# Editing a nanobody against an archaeal Roadblock/LAMTOR2 protein

How does a binder grip a surface that sets oily side chains right beside charged ones and exposed backbone? The first want to be covered, while the others need polar partners to replace the water they give up. That is the problem posed by this site on a Roadblock/LAMTOR2 domain-containing protein from a Candidatus Lokiarchaeota archaeon.

The target sequence: MKDVINSTQICNFLDDVEHNFPNFVAAVISDSDGLPIGSKIPKGFQYQENILALEAITREKGFLENSNYIKVKVALNEDKSVRLLLLLNKPKNYLNGFKNLKRIVQRQMLF

The starting nanobody: QVQLQESGGGLVQAGGSLRLSCAASGSISSILYAGWYRQAPGKEREQVAGILSSGRTYYADSVKGRFTISRDNDTVYLQMNSLKPEDTAVYYCAALIVRSGGGGPRSWYWGQGTQVTVSS

Predicted complex (target, then binder):
């Protein structure tokens, strides 16, 4: 039986993600129904947590389609029932962040 | 193939009420989320209210206690009470929909908008 995930563990995971992207703007973790599980969003951000959670599970014609953000969408578990949306400003160089994100996702046991 | 059709907009005096409807039609397997958004002249589009397939609702602080979102199958409603001149805007229905046919991509759809005008 998988233990209940607490908010501290989710915050630590999101902090780790943030540390690997100097151009980090926001992140939201969503279940398969679009319900937010956790987030790291700047105060006064243009998009609300619930919309970002739905964007995390959106495949086409996204709500943020016309935004200037890079939208990274990653499954966090094998059955893809938990997904991360990561919003980044457009940087000159972000290749190392993506390599580190893949490693962070592969090594976590929260989901 | 999927279309959202709004109705129920119009002109109303301050303190009055309107009920907006958004009917989704076409090849729909499920509606994961539906919501109402509004845009006043010179302002950015803002979320007014939303409802998940679970029934969980969301409201902007400016409309809490006055507006109620609800859903009946493929139709989403926004009951707007105690209307104020600052509620004047074009109201858009938007929904995150899975099309019929299994494995259809989750996509956002928008209506064309309906004008709500609240006179003082």
């Amino acid at each position: 039986m998988k233990d209940v995930i607490n908010s501290t563990q989710i915050c630590n995971f999101l902090d780790d993600v943030e540390h690997n992207f100097p151009n980090f703007v926001a992140a939201v973790i969503s279940d398969s129904d679009g319900l937010p599980i956790g987030s790291k969003i700047p105060k006064g951000f243009q998009y609300q947590e619930n919309i970002l959670a739905l964007e995390a599970i959106t495949r086409e014609k996204g709500f943020l389609e016309n935004s200037n953000y890079i939208k990274v969408k990653v499954a966090l578990n094998e059955d893809k029932s938990v997904r991360l949306l990561l919003l980044l400003n457009k940087p000159k160089n972000y290749l190392n962040g993506f390599k580190n994100l893949k490693r962070i996702v592969q090594r976590q046991m929260l989901f | 193939q999927v279309q959202l059709q709004e109705s129920g907009g119009g002109l109303v005096q301050a303190g009055g009420s309107l009920r907006l409807s958004c009917a989704a039609s076409g090849s729909i397997s499920s509606i994961l989320y539906a919501g109402w958004y509004r845009q006043a002249p010179g302002k950015e589009r803002e979320q007014v209210a939303g409802i998940l397939s679970s029934g969980r609702t969301y409201y902007a602080d400016s409309v809490k206690g006055r507006f109620t979102i609800s859903r009946d199958n493929d139709t989403v409603y926004l009951q707007m009470n105690s209307l104020k001149p600052e509620d004047t805007a074009v109201y858009y229905c938007a929904a995150l929909i899975v099309r019929s046919g299994g494995g259809g991509p989750r996509s956002w759809y928008w209506g064309q908008g309906t004008q709500v005008t609240v006179s003082s």

Nothing here is measured: structures and binding outcomes alike are computed predictions. Numbering runs sequentially along each chain rather than following an antibody scheme, and edits always name binder residues.

The target offers a helical stretch with I51, L54 and I57, a loop carrying L35, and another loop running from T58 to F63. Each step edits the running best, initially the starting nanobody.

1. With L32G/Y33P/L52S in place, the binder is predicted to badly underperform the running best. Binder Y33 in CDR1 had covered target I51 and L54, and L52 in CDR2 had rested on target L35, while L32 only grazed target I57. The variant finds no reliable pose, plausibly because the smaller replacements strip away hydrophobic cover.

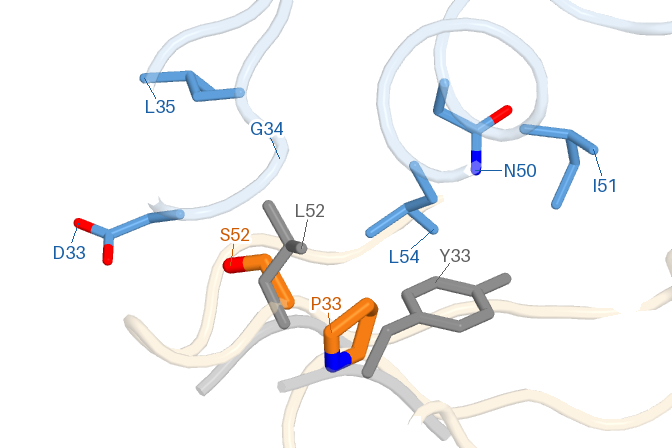
Y33P and L52S laid onto the earlier pose near target L35, I51 and L54, with old side chains gray, new ones orange and target residues blue. These views use one predicted model apiece and draw its polar contacts as dashes; a bond that most other predictions lack is treated as absent in the text.

2. The L32E/R106K variant is predicted to engage the target far less strongly than the running best. Binder R106 in CDR3 lies against target I57 and hydrogen-bonds to its backbone, but sits near the like charge of target R83. Lysine keeps that charge with fewer hydrogen-bond donors. No trustworthy pose emerges, so the glutamate at the edge could also be responsible.

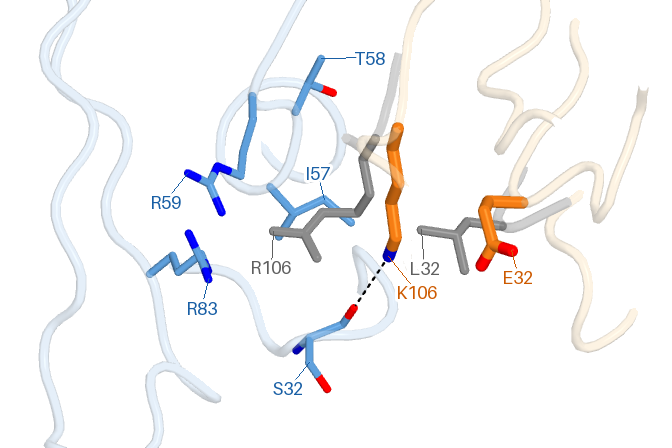
R106K and L32E near target S32, I57, R59 and R83.

3. Once Y33M/R56Y/R106Y/Y109D is introduced, the binder is expected to become much weaker. The edits reach all three CDRs, altering contacts with target I51, L54, L35 and I57, plus a glancing one with K61. With the binding mode uncertain, no single edit can be blamed.

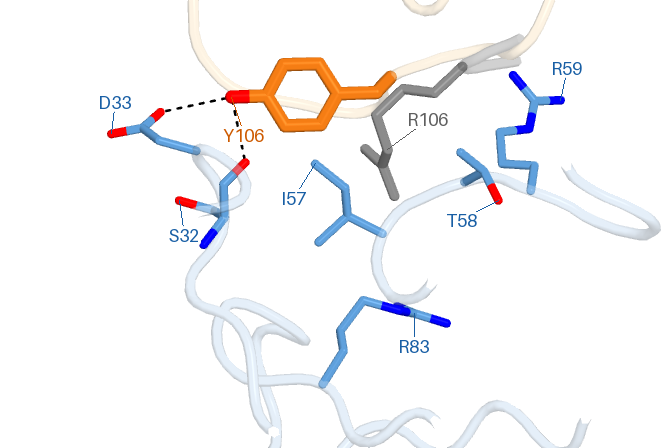
R106Y near target I57, T58, R59 and R83.

4. Should S53A/W108R be adopted, the target is predicted to be held more tightly. Binder W108 had spread across target L54, T58 and K61 through F63. Arginine keeps the backbone pairing with K61 and the packing on G62 and F63, adding a hydrogen bond to the G62 backbone and a salt bridge to target E65. Binder Y33 and L96 now reach F63, while Y37 leaves it. Position 53 makes no steady contact, so arginine is the likelier cause, though untested alone. Both edits carry forward.

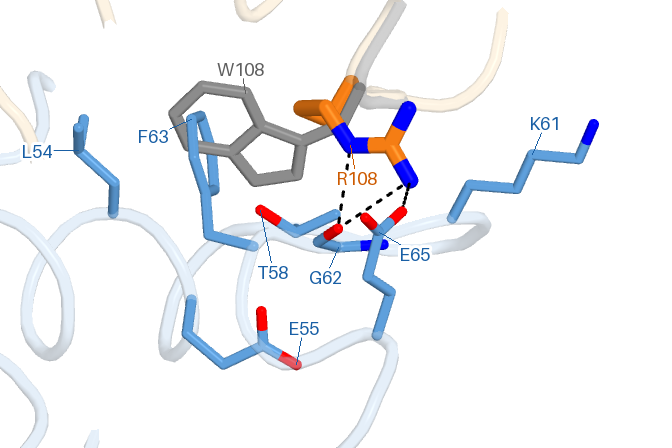
W108R near target L54, K61, G62, F63 and E65.

5. With L52R/R106Y/S107E in place, modelled binding falls far below the running best, and the pose is unresolved. Binder L52 had given target L35 a nonpolar partner, R106 had bonded to the target's I57 backbone, and S107 to its K61 backbone. The replacements may suit these roles poorly: glutamate's side chain, for instance, cannot donate a hydrogen bond as serine's does.

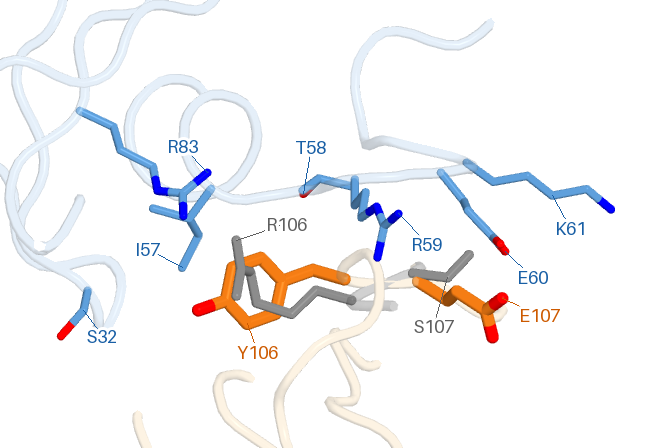
R106Y and S107E laid onto the earlier pose near target I57, E60, K61 and R83.

6. The Y33L/L52R variant is predicted to engage the target much less strongly. It removes the binder's aromatic ring from target L54 and F63 and again puts a charge beside target L35. Either could be costly, and no dependable pose is available to separate them.

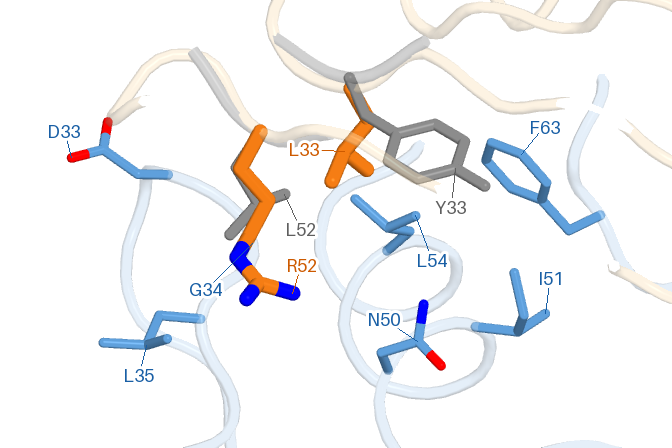
L52R and Y33L laid onto the earlier pose near target L35, L54 and F63.

7. Once L96Y/S107D is introduced, the binder becomes far weaker in the prediction. Binder L96 nestles against target I57, T58 and F63, where tyrosine may be too bulky. Aspartate removes the serine hydroxyl and brings negative charge near target E60. Both explanations are tentative, since the complex cannot be placed with confidence.

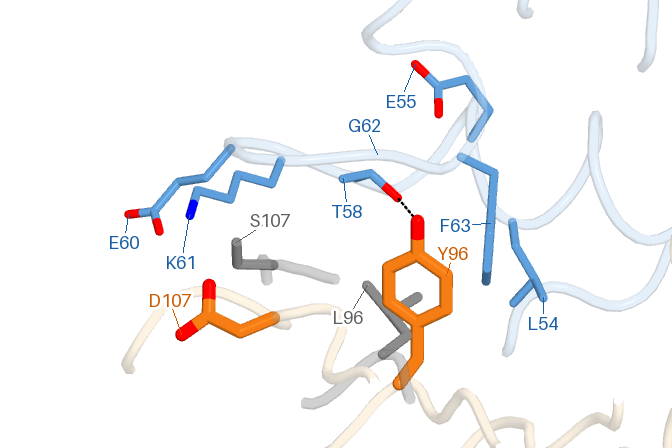
L96Y and S107D near target T58, E60, K61 and F63.

8. Should L32K/R106D/R108V be adopted, the target is expected to be held more tightly. Binder D106 gives up target I57 but hydrogen-bonds to the R59 backbone, and the like-charge pairing with target R83 disappears. V108 loses the salt bridge to target E65 yet retains the K61 backbone pairing and the packing on G62 and F63. Binder Y37 and A94 close in on F63 as L96 leaves it, and K32 stays peripheral. Relieved repulsion and a better-enclosed F63 may both help. All three edits are kept.

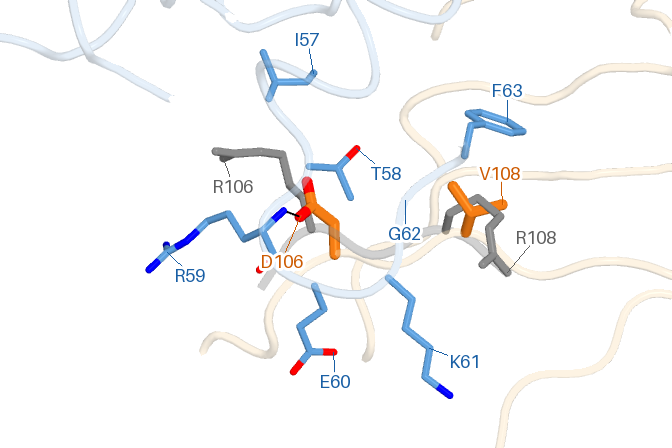
R106D and R108V near target R59, E60, K61, G62 and F63.

9. With Y58Q/R99F/S107L in place, the binder is computed to underperform the running best by a wide margin. It loses the ring that lay on target N50, the arginine that formed a salt bridge with target E60, and the serine that also bonded to E60. No convincing pose remains, perhaps partly because that acid now has only greasy replacements as partners.

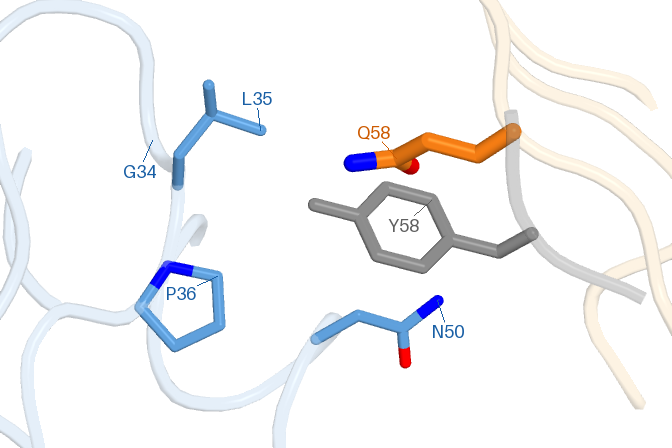
Y58Q near target G34, L35, P36 and N50.

10. The A94F/D106S/S107W variant is predicted to engage the target far less strongly. Small binder A94 already touches target F63, so phenylalanine may crowd it. The other edits replace the binder's hydrogen-bonding side chains along target R59 to K61. The pose is too uncertain to confirm either problem.

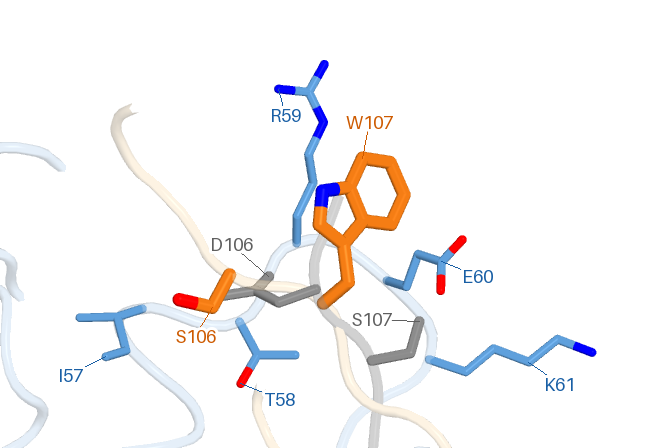
D106S and S107W near target R59, E60 and K61.

11. Once Y33F/R99S is introduced, the binder is expected to become much weaker. Binder F33 covers target L54 and F63 just as tyrosine did. S99, however, has no steady contact, and target E60 loses both its salt bridge and its hydrogen bond from binder S107. That is the visible damage, though the missing tyrosine hydroxyl may matter too.

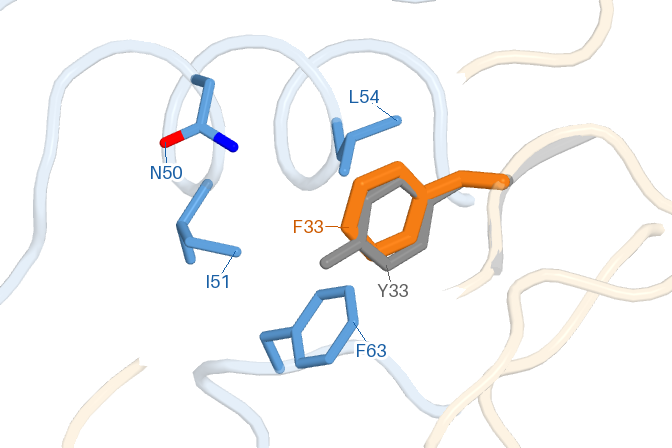
Y33F near target N50, I51, L54 and F63.

12. Should R56D/P105S/S107R/V108W be adopted, the predicted hold on the target is far looser. Aspartate replaces the long binder side chain resting on target L35, while the CDR3 edits rework the strand lying along target E60 to F63. The variant settles into no clear pose, leaving the cause open.

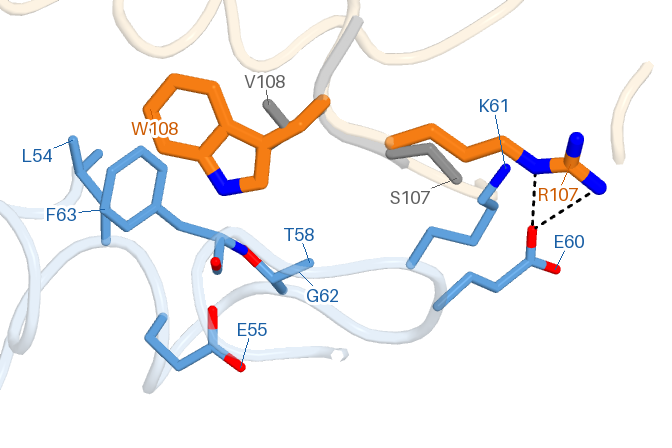
V108W and S107R near target L54, E60, K61 and F63.

13. With Y33P/Y58M/L96F/V108E in place, the binder is predicted to fall well short of the running best. Its rings over target L54, F63 and N50 disappear, a bulkier residue faces target I57 and T58, and an acid replaces the valine on F63. Disrupted packing is a reasonable guess, but there is no credible pose to check.

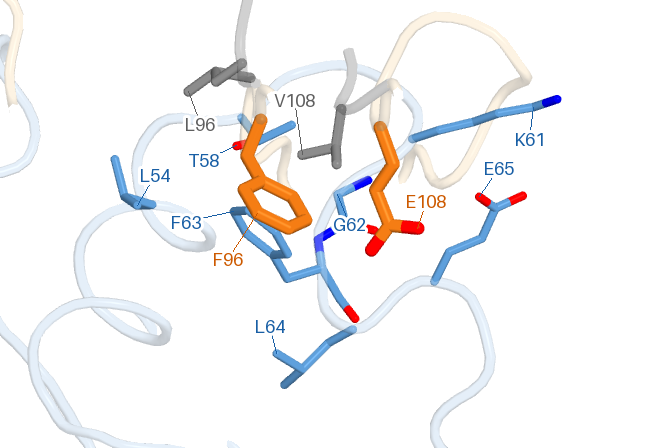
L96F and V108E laid onto the earlier pose near target L54, T58, F63 and E65.

14. The L52N/R56W variant is computed to engage the target much less strongly. Binder W56 packs against target L35 and N50, and binder S54 gains a hydrogen bond to target D33, but N52 only brushes L35. The additions apparently cannot make up for losing leucine's nonpolar contact, although tryptophan may carry its own cost.

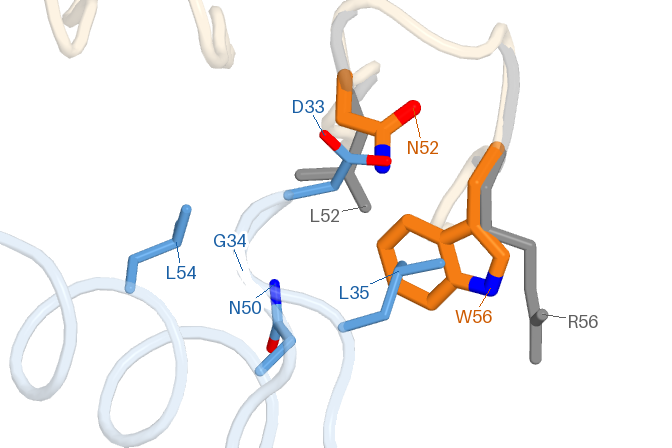
L52N and R56W near target D33, L35 and N50.

15. Once P105S/V108W is introduced, the binder is predicted to become weaker. Binder S105 adds a hydrogen bond to target E60, and W108 reaches target L54 and T58. Meanwhile binder Y33 shifts from target F63 to I51, and framework Q47 loses its hydrogen bonds to target Q48 and N50. The large ring may gain its contacts at its neighbors' expense.

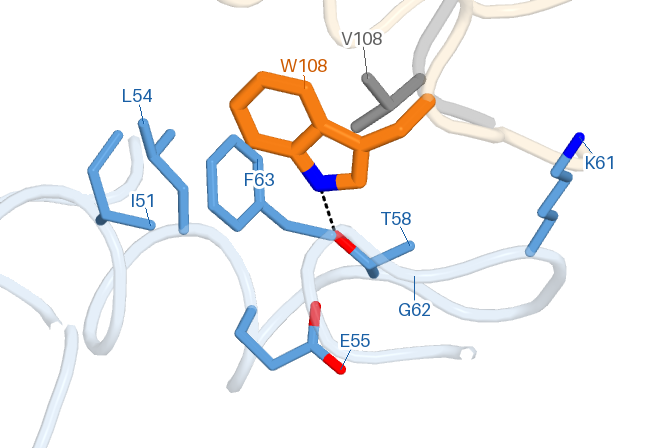
V108W near target I51, L54, T58 and F63.

16. Should D106L/V108W be adopted, the target is expected to be held far more weakly. Binder L106 packs on target I57 but lacks aspartate's side-chain bond to the R59 backbone. Binder Y33 and A94 leave target F63, and R99 loses target E60, despite a new salt bridge from binder K32 to target D33. The drop exceeds that of step 15, which shares the tryptophan, hinting that aspartate matters at 106.

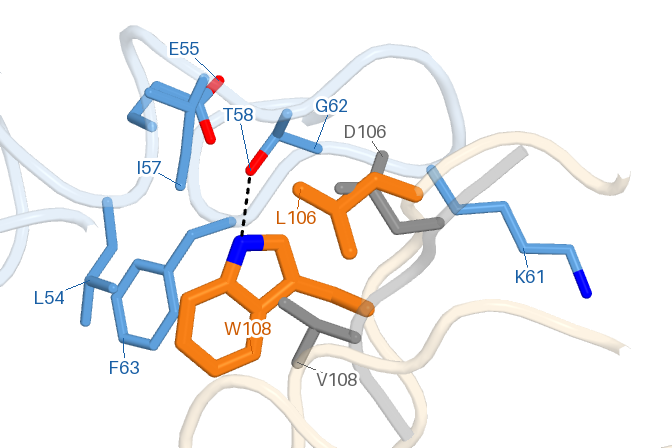
V108W and D106L near target L54, I57, T58 and F63.

17. With R56H/Y58F/P105T/S107K in place, the binder is predicted to outperform the running best. Binder H56 stays on target L35, and F58 extends from target N50 to L35 and P36. T105 still touches target E60, while D106 gains bonds to the target's E60 and K61 backbone. K107 trades serine's hydrogen bonds for packing on target K61, despite their like charges. Binder L96 loses its contacts and R99 its salt bridge, so that bridge appears dispensable here. Broader packing and better backbone bonding may outweigh these losses, and all four edits are kept.

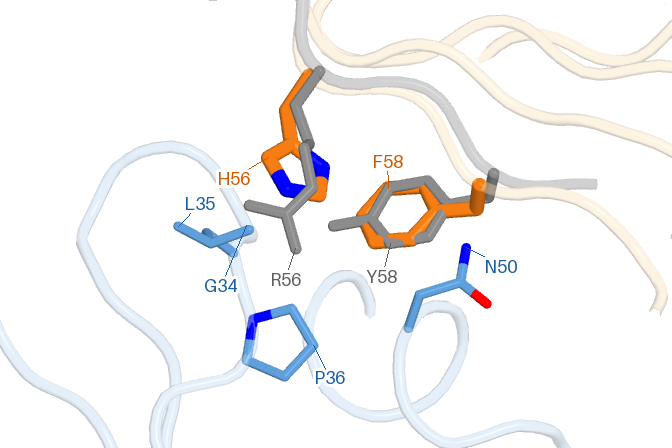
Y58F and R56H near target G34, L35, P36 and N50.

The design from step 17 is the best overall, with a confidently modelled interface and far better predicted binding than the start. It carries L32K/S53A/R56H/Y58F/P105T/R106D/S107K/W108V.

Its sequence: QVQLQESGGGLVQAGGSLRLSCAASGSISSIKYAGWYRQAPGKEREQVAGILASGHTFYADSVKGRFTISRDNDTVYLQMNSLKPEDTAVYYCAALIVRSGGGGTDKVYWGQGTQVTVSS

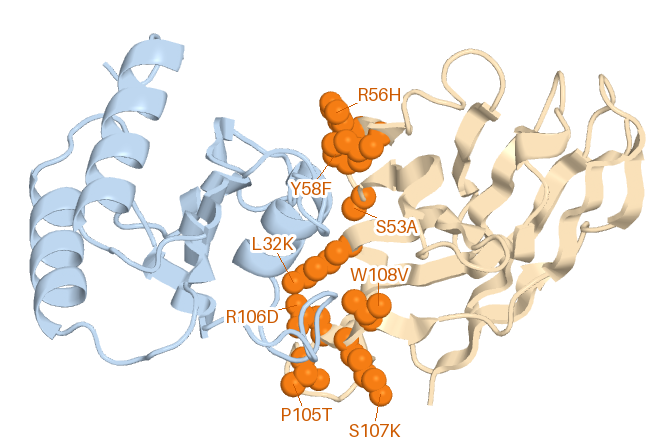
The whole final complex, target pale blue and binder pale orange, with side chains that differ from the start as orange spheres.

What does this target want? Since edits always come in groups, individual preferences are inferences. The predictions favor enclosing target F63 with binder aromatics Y33, Y37 and W110 alongside compact A94 and V108, with Y33 also covering target L54. At target L35 and P36, they favor a nonpolar patch built from binder L52 and F58, flanked by H56, while framework Q47 hydrogen-bonds to target Q48 and N50.

Along target R59 to K61, they favor hydrogen bonding from CDR3, through the binder's G103, G104 and V108 backbones and an aspartate at 106. They disfavor designs with polar replacements for binder L52, loss of Y33, or large rings at 94, 96 or 108. Extra contacts that come at the cost of the cover around target F63 are not predicted to pay.